# Mutating a helical minibinder against a Hibiscus UBN2 domain-containing protein

The starting design is a 73-residue minibinder that lays two helices against a largely helical surface of a UBN2 domain-containing protein from Hibiscus trionum. All structures and outcomes here are computed, so the labels reflect predicted interface quality, not measured affinity.

Target sequence, possibly one domain of the protein: MSSCKDAKEVWDKLEVTYEGTNEVNETKIGLLNLKYENFKMEPDEDVTNMFDRFSTITNELKGYGEIISEDKLVRKLLYSLPESWDSKKTAIIEAKNLKTLKLDELMGSLLTLEIMKK

Starting design: SDEELVELFEAGYRGHKAEHRALEARIEADVAAGRISEREALRRLARAQSTFFRKMRTLLEPIEAEQRRRRQQ

Modelled complex:
Amino acid sequence: MSSCKDAKEVWDKLEVTYEGTNEVNETKIGLLNLKYENFKMEPDEDVTNMFDRFSTITNELKGYGEIISEDKLVRKLLYSLPESWDSKKTAIIEAKNLKTLKLDELMGSLLTLEIMKK
Amino acid sequence: SDEELVELFEAGYRGHKAEHRALEARIEADVAAGRISEREALRRLARAQSTFFRKMRTLLEPIEAEQRRRRQQ
């Protein structure tokens, strides 16, 4: 499987043929983890849309029993921001303890910065 | 001014954050007391997060509308 189209075909076939089996679930988890690891804020995307897309992935992973700790989620989102956010990202990293920063606090900080930017 | 919009946002945000923290604490207490399972707690925490994100989007709607209005002047 060398393209996104090929991967979608594999996913669809697994759902039709083996829905609910352990092998199908492991493949779905693998594809979701790849989406998580490749997650980036899209060009011209706003913060609320980015959080919605991210939470869809992590909630699906939770549905399969794959729990990612909140500190890892916060770090992933910070490092998913584009270069245009670099100074703001640095300010958050220096002002906050990333071990204890909660997702709602990150969202609040990013939204405040987004309001000021406009 | 932008300061006014930030202050309005932050006031609503503080309220939603406090509500979210209280809900998390209640779910954690229910697990500790044996009233719900850990699996049920995970489902409730996921719904609480979705509710928080929805409330934040709703908080932003009038702020974004005002920003658009100011740009049209």

Binder Phe9, Phe52, Phe53, Met56 and Leu60 cover a hydrophobic strip that includes target Met107, Leu111 and Ile115. Charged contacts flank it: Lys17 and Arg21 on the binder's first helix face target Asp104 and Glu105, while Arg57 on the second pairs with target Asp52. Each mutant is made from, and compared with, the best design so far.

## 1. E10Q + F52L

Binder Glu10 hydrogen-bonds to target Thr112, and binder Phe52 rests against target Asp104 and Met107. Predicted affinity increases greatly, and both mutations are carried forward. Gln10 keeps the hydrogen bond, Leu52 touches only Asp104, and binder Tyr13 gains hydrogen bonds to target Asp104 and the Glu105 backbone. Removing a negative charge may suit this acidic surface, although neither mutation is tested alone.

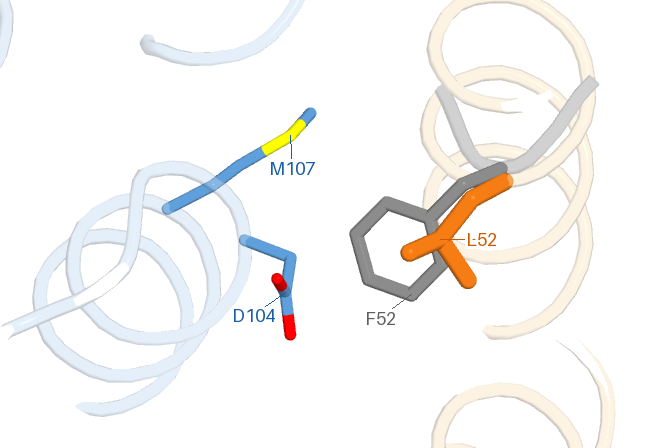
F52L beside target Asp104 and Met107, with the old side chain gray, the new one orange and target residues blue. Each close-up shows one of several predicted models, with close polar atoms joined by dashes; the discussion ignores those that don't recur across predictions.

## 2. K17I + Q67M

Binder Lys17 forms a salt bridge with target Glu105, while binder Gln67 hydrogen-bonds to the backbone of target Ile115 and touches Lys118. The mutant ranks far lower and cannot be placed reliably on the target. Neither hydrophobic replacement can supply the original polar interaction, which may contribute to the loss.

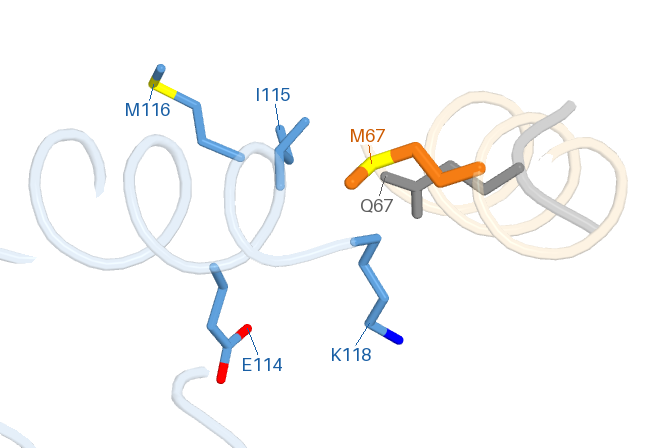
Q67M overlaid on the earlier pose, near target Glu114, Ile115, Met116 and Lys118.

## 3. Q10V + R57E

Binder Gln10 hydrogen-bonds to target Thr112, and binder Arg57 lies against target Thr48 while pairing with Asp52. Predicted affinity falls steeply, leaving the binding geometry uncertain. Valine has no side-chain hydrogen-bonding group, and glutamate would set a negative charge opposite Asp52. Either could be costly.

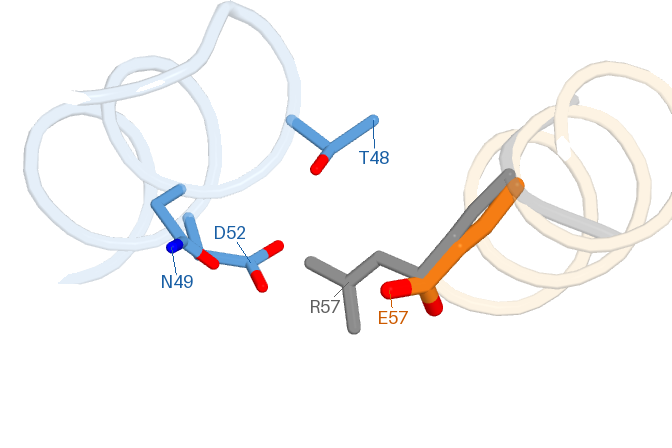
R57E overlaid on the earlier pose, with target Thr48, Asn49 and Asp52.

## 4. F53Y + R57W

Binder Phe53 sits among target Phe51, Leu103, Asp104 and Met107, near the salt bridge from binder Arg57 to target Asp52. The modelled interface deteriorates severely, and no trustworthy arrangement emerges. Tyrosine may push a hydroxyl into a mostly nonpolar pocket, while tryptophan cannot replace the arginine's charge.

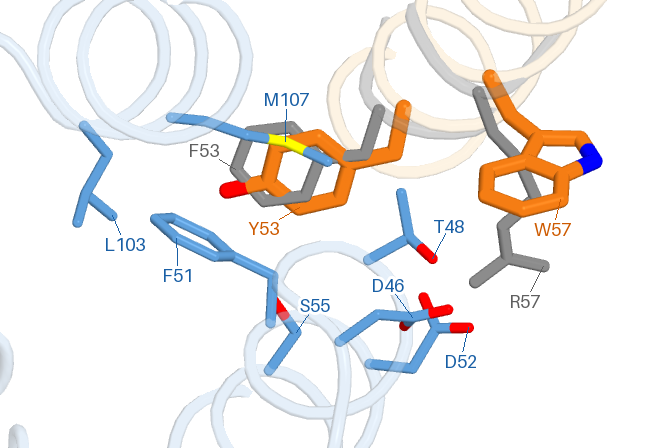
F53Y + R57W overlaid on the earlier pose, with target Thr48, Phe51, Asp52 and Met107 among the surrounding residues.

## 5. F9W + R57Y

Binder Phe9 covers target Gly108, Leu111 and Ile115, and binder Arg57 contacts target Thr48 and Asp52. A large decrease in predicted affinity follows, without a dependable model of the complex. The salt bridge is necessarily forfeited, and tryptophan may be too bulky to lie against the target helix as phenylalanine does.

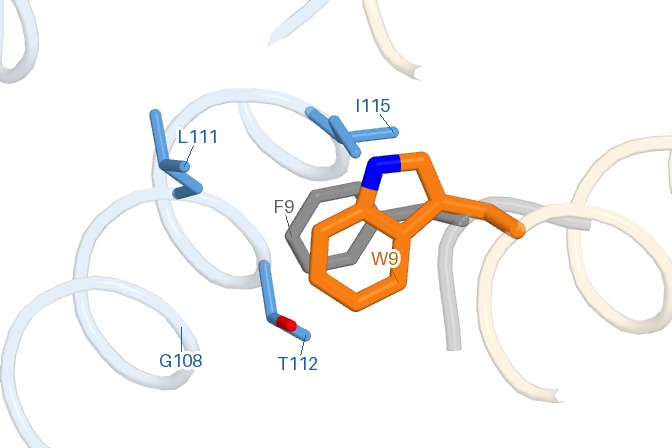
F9W overlaid on the earlier pose, against target Gly108, Leu111, Thr112 and Ile115.

## 6. F9D + L52K

Binder Phe9 occupies the hydrophobic patch around target Leu111 and Ile115, and binder Leu52 touches target Asp104. This mutant ranks much lower, with its placement unresolved. Burying aspartate against nonpolar side chains is probably expensive. Lysine could in principle pair with Asp104, but nothing here indicates that it compensates.

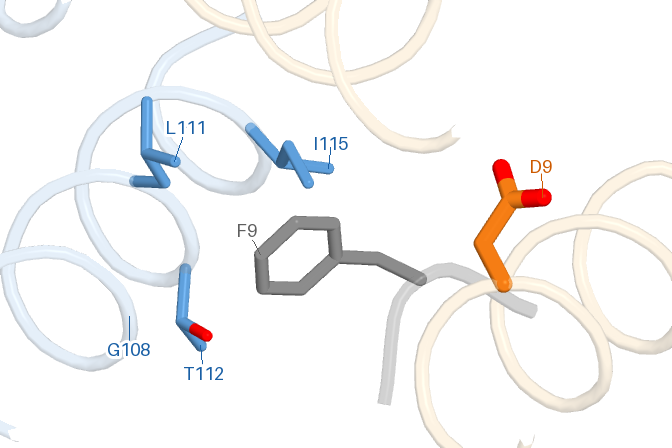
F9D overlaid on the earlier pose, facing target Gly108, Leu111, Thr112 and Ile115.

## 7. F9W + F53M

Binder Phe9 and Phe53 occupy separate parts of the hydrophobic strip, near target Leu111 and Phe51 respectively. Predicted affinity decreases sharply, and the docking is unreliable. Both replacements remain hydrophobic, so side-chain shape probably matters at one or both positions.

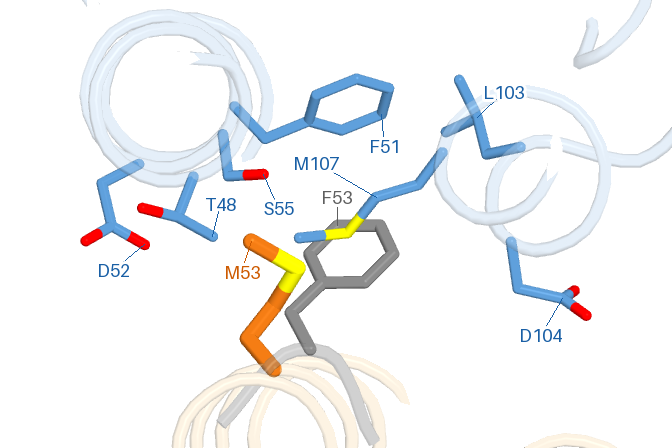
F53M overlaid on the earlier pose, with neighbours including target Phe51, Ser55, Leu103 and Met107.

## 8. R71V

Binder Arg71, near the end of the second helix, only grazes target Lys118. The mutant ranks far lower and yields no credible binding mode. So slight a contact does not explain the result. Valine's poor helix propensity or the lost positive charge might contribute.

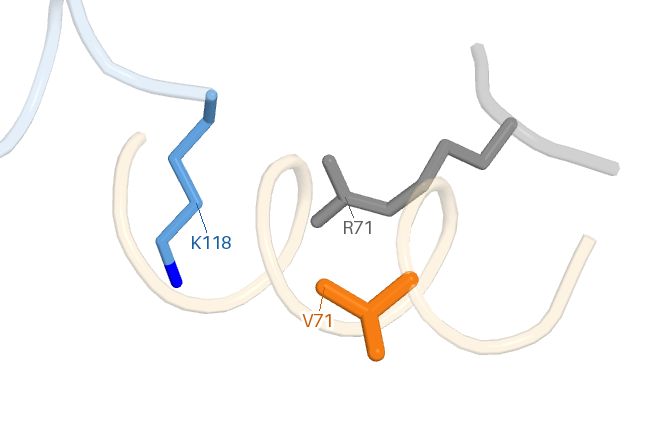
R71V overlaid on the earlier pose, near target Lys118.

## 9. Q10N + A46F

Binder Gln10 reaches target Thr112, while binder Ala46 makes marginal contact with target Asn59. The modelled interface deteriorates greatly, and the binder's position becomes uncertain. Asparagine retains the amide but may be too short to reach Thr112, and phenylalanine may crowd the space beside Asn59.

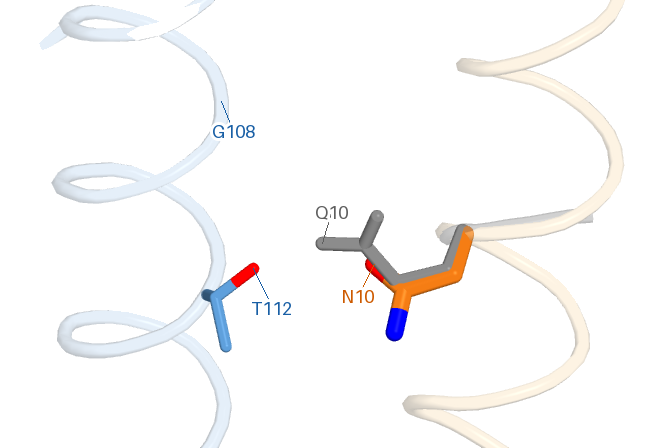
Q10N overlaid on the earlier pose, with target Gly108 and Thr112.

## 10. R57S + Q67R

Binder Arg57 pairs with target Asp52, and binder Gln67 meets the target's Ile115 backbone and Lys118. Predicted affinity falls a long way, with no well-defined complex. Serine gives up the salt bridge, and the new arginine may be repelled by Lys118.

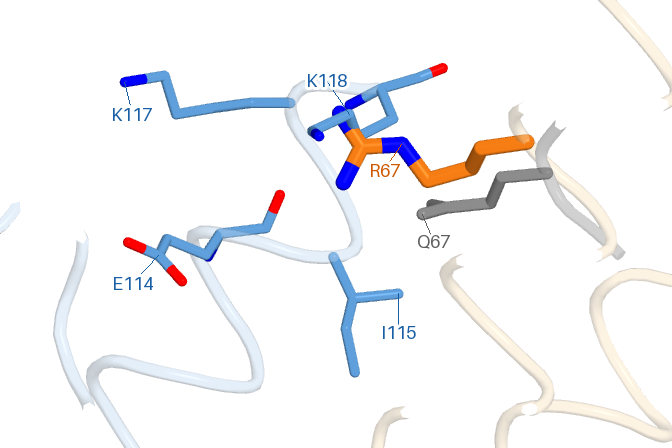
Q67R overlaid on the earlier pose, near target Glu114, Ile115, Lys117 and Lys118.

## 11. L60K

Binder Leu60 lies against target Leu111 and Ile115. Predicted affinity rises substantially, and this mutant becomes the best design so far. Lys60 still touches Leu111, adds contact with target Thr48 and forms a salt bridge with target Asp46. Lysine probably suits this boundary because its methylene groups cover nonpolar surface while its charged tip reaches an acidic loop. The gain comes despite a lost salt bridge between binder Glu24 and target Lys102.

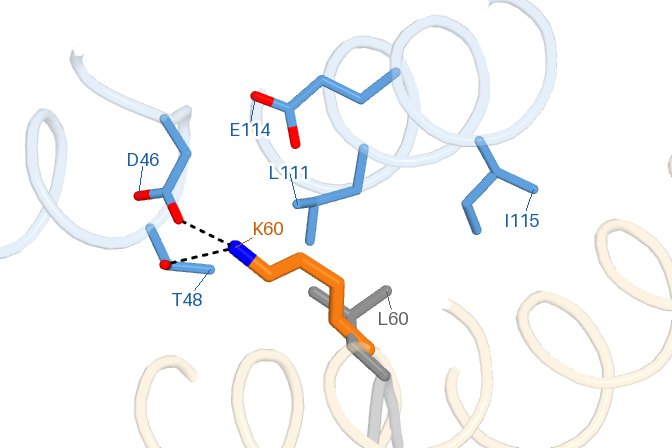
L60K among target Asp46, Thr48, Leu111, Glu114 and Ile115.

## 12. L42I + L52F

Binder Leu42 brushes target Lys62 and Ile67, and binder Leu52 touches target Asp104. The modelled interface improves, and both mutations are kept. Ile42 remains peripheral, whereas the restored Phe52 regains target Met107 and binder Phe53 picks up target Ser55. Fuller packing around Met107 is a plausible cause, though the two mutations are not separated. The result also suggests that leucine was not the source of the first mutant's gain.

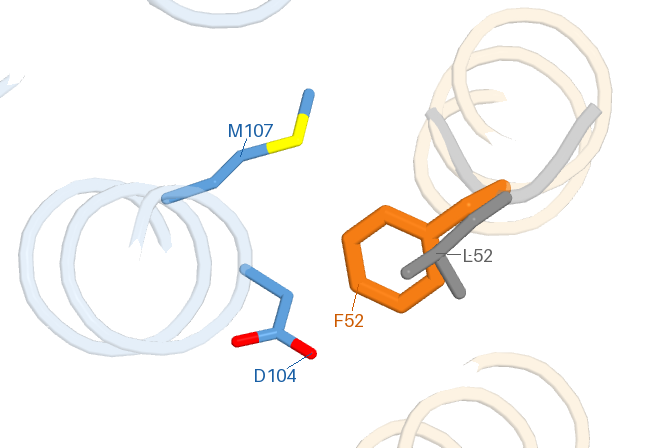
L52F beside target Asp104 and Met107.

## 13. F9N + E64D

Binder Phe9 contacts target Leu111, Thr112 and Ile115. Binder Glu64 pairs with target Lys118 but lies near the like charges of Asp46 and Glu114. Predicted affinity decreases. Asn9 loses Leu111 and hydrogen-bonds to Thr112, while binder Gln10 loses its own bond to that threonine. Asp64 keeps the salt bridge, so reduced hydrophobic coverage at position 9 is the likelier explanation.

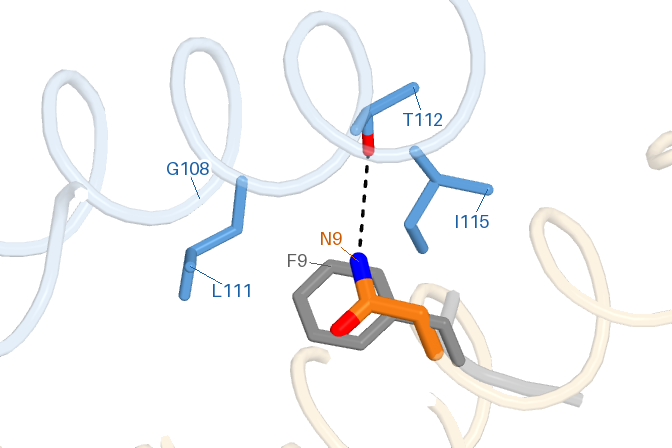
F9N with target Gly108, Leu111, Thr112 and Ile115.

## 14. K17Q

Binder Lys17 lies along target Glu105 and forms a salt bridge with it. The ranking is essentially unchanged, and lysine is retained. Gln17 instead touches target Asp104, and binder Glu64 loses its pairing with target Lys118. The Lys17 salt bridge thus appears dispensable, perhaps because binder Arg21 also engages Glu105.

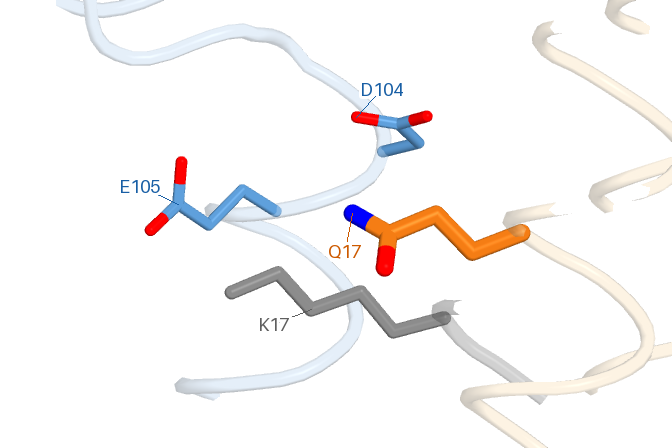
K17Q near target Asp104 and Glu105.

## 15. F9M + F53M

Binder Phe9 covers target Leu111, Thr112 and Ile115, while binder Phe53 meets target Phe51, Ser55 and Met107. Predicted affinity falls markedly. The binder shifts, with Met9 keeping only Ile115 and Met53 moving to target Thr48 and Asp52. Binder Lys17 and Arg21 also lose their salt bridges to target Glu105. Flexible methionines may hold the helices in register less well than flat, rigid rings.

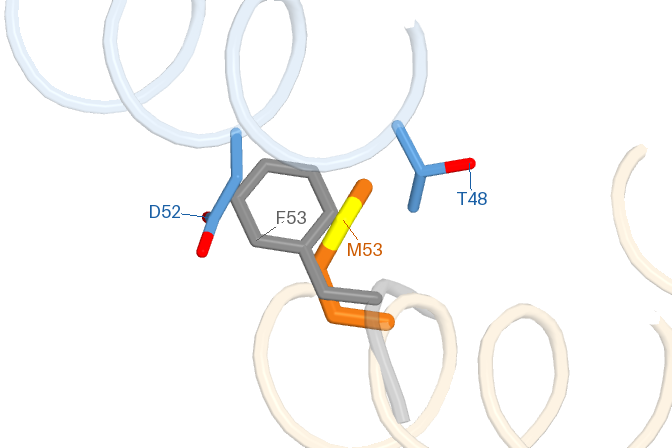
F53M near target Thr48 and Asp52, with the old binder overlaid on the new pose.

## 16. R21H + E64D

Binder Arg21 touches target Lys102 and pairs with Asp104 and Glu105, and binder Glu64 pairs with target Lys118. Predicted affinity holds about level, and neither mutation is adopted. His21 still touches Lys102 and hydrogen-bonds to Asp104. Asp64 loses its salt bridge but moves clear of target Glu114. Binder Lys60 trades target Asp46 and Thr48 for Ile115, while binder Glu24 regains target Lys102. These exchanges may balance, suggesting that even the Asp46 pairing is not essential.

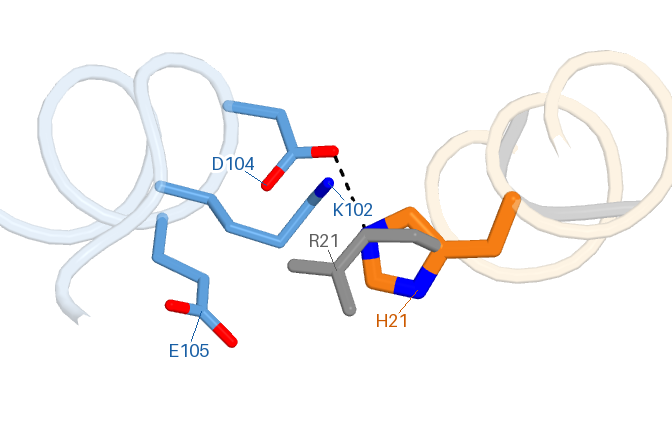
R21H with target Lys102, Asp104 and Glu105.

## 17. H20Y + F52W

Binder His20 and Phe52 both rest against target Asp104, with Phe52 also reaching Met107. The mutant ranks much lower. Tyr20 and Trp52 touch the same target residues as before, so the contacts do not account for the decline. Crowding by the larger rings is one possibility.

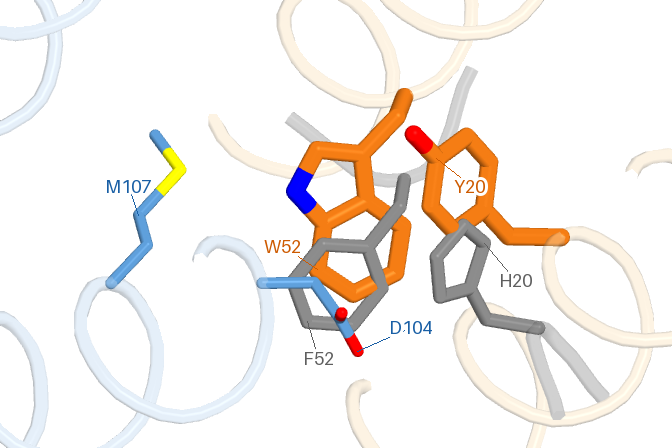
H20Y + F52W around target Asp104 and Met107.

## 18. R57S

Binder Arg57 hydrogen-bonds to target Thr48 and Asn49 and forms a salt bridge with Asp52. The modelled interface deteriorates. Ser57 still touches Thr48 but makes none of those polar interactions. This single mutation supports a role for arginine's reach and charge, consistent with the lower ranking of every mutant that replaces it.

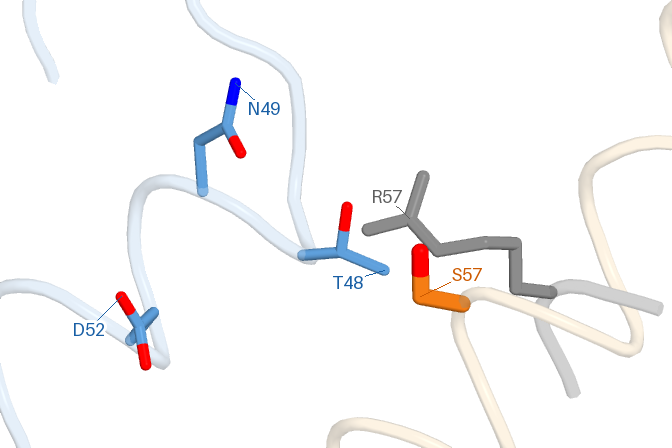
R57S facing target Thr48, Asn49 and Asp52.

## The resulting design and the target's preferences

The best design overall is mutant 12, which differs from the start by E10Q + L42I + L60K. It ranks far higher than the starting design, and its interface is predicted with confidence.

Final design: SDEELVELFQAGYRGHKAEHRALEARIEADVAAGRISEREAIRRLARAQSTFFRKMRTLKEPIEAEQRRRRQQ

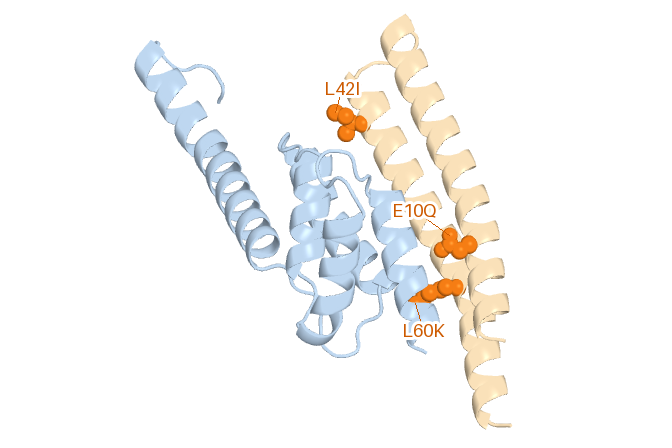
The final complex, with the target pale blue, the binder pale orange and side chains that differ from the start as orange spheres.

The predictions favor a closely fitted hydrophobic centre. Binder Phe9 covers target Leu111 and Ile115, and binder Phe53 sits against target Phe51 and Met107. Every replacement of either ranks lower, although always alongside another mutation. Binder position 52 accommodates phenylalanine or leucine, and binder Met56 and Ile63 complete the nonpolar surface but remain untested.

Around this centre, the predictions favor long polar and basic side chains. The clearest evidence is for binder Arg57 opposite target Asp52, and binder Lys60 between target Leu111 and Asp46. Glutamine is favored, less directly, at binder position 10 for target Thr112 and at position 67 for the target's Ile115 backbone. Binder positions 17, 21 and 64 accept the polar alternatives Gln, His and Asp with little predicted change.

The predictions argue against charged, polar or differently shaped replacements for binder Phe9 and Phe53, against enlarging binder residues 20 and 52 together, and against removing or reversing the charge of binder Arg57. They also favor keeping binder Arg71, although its contacts do not show why.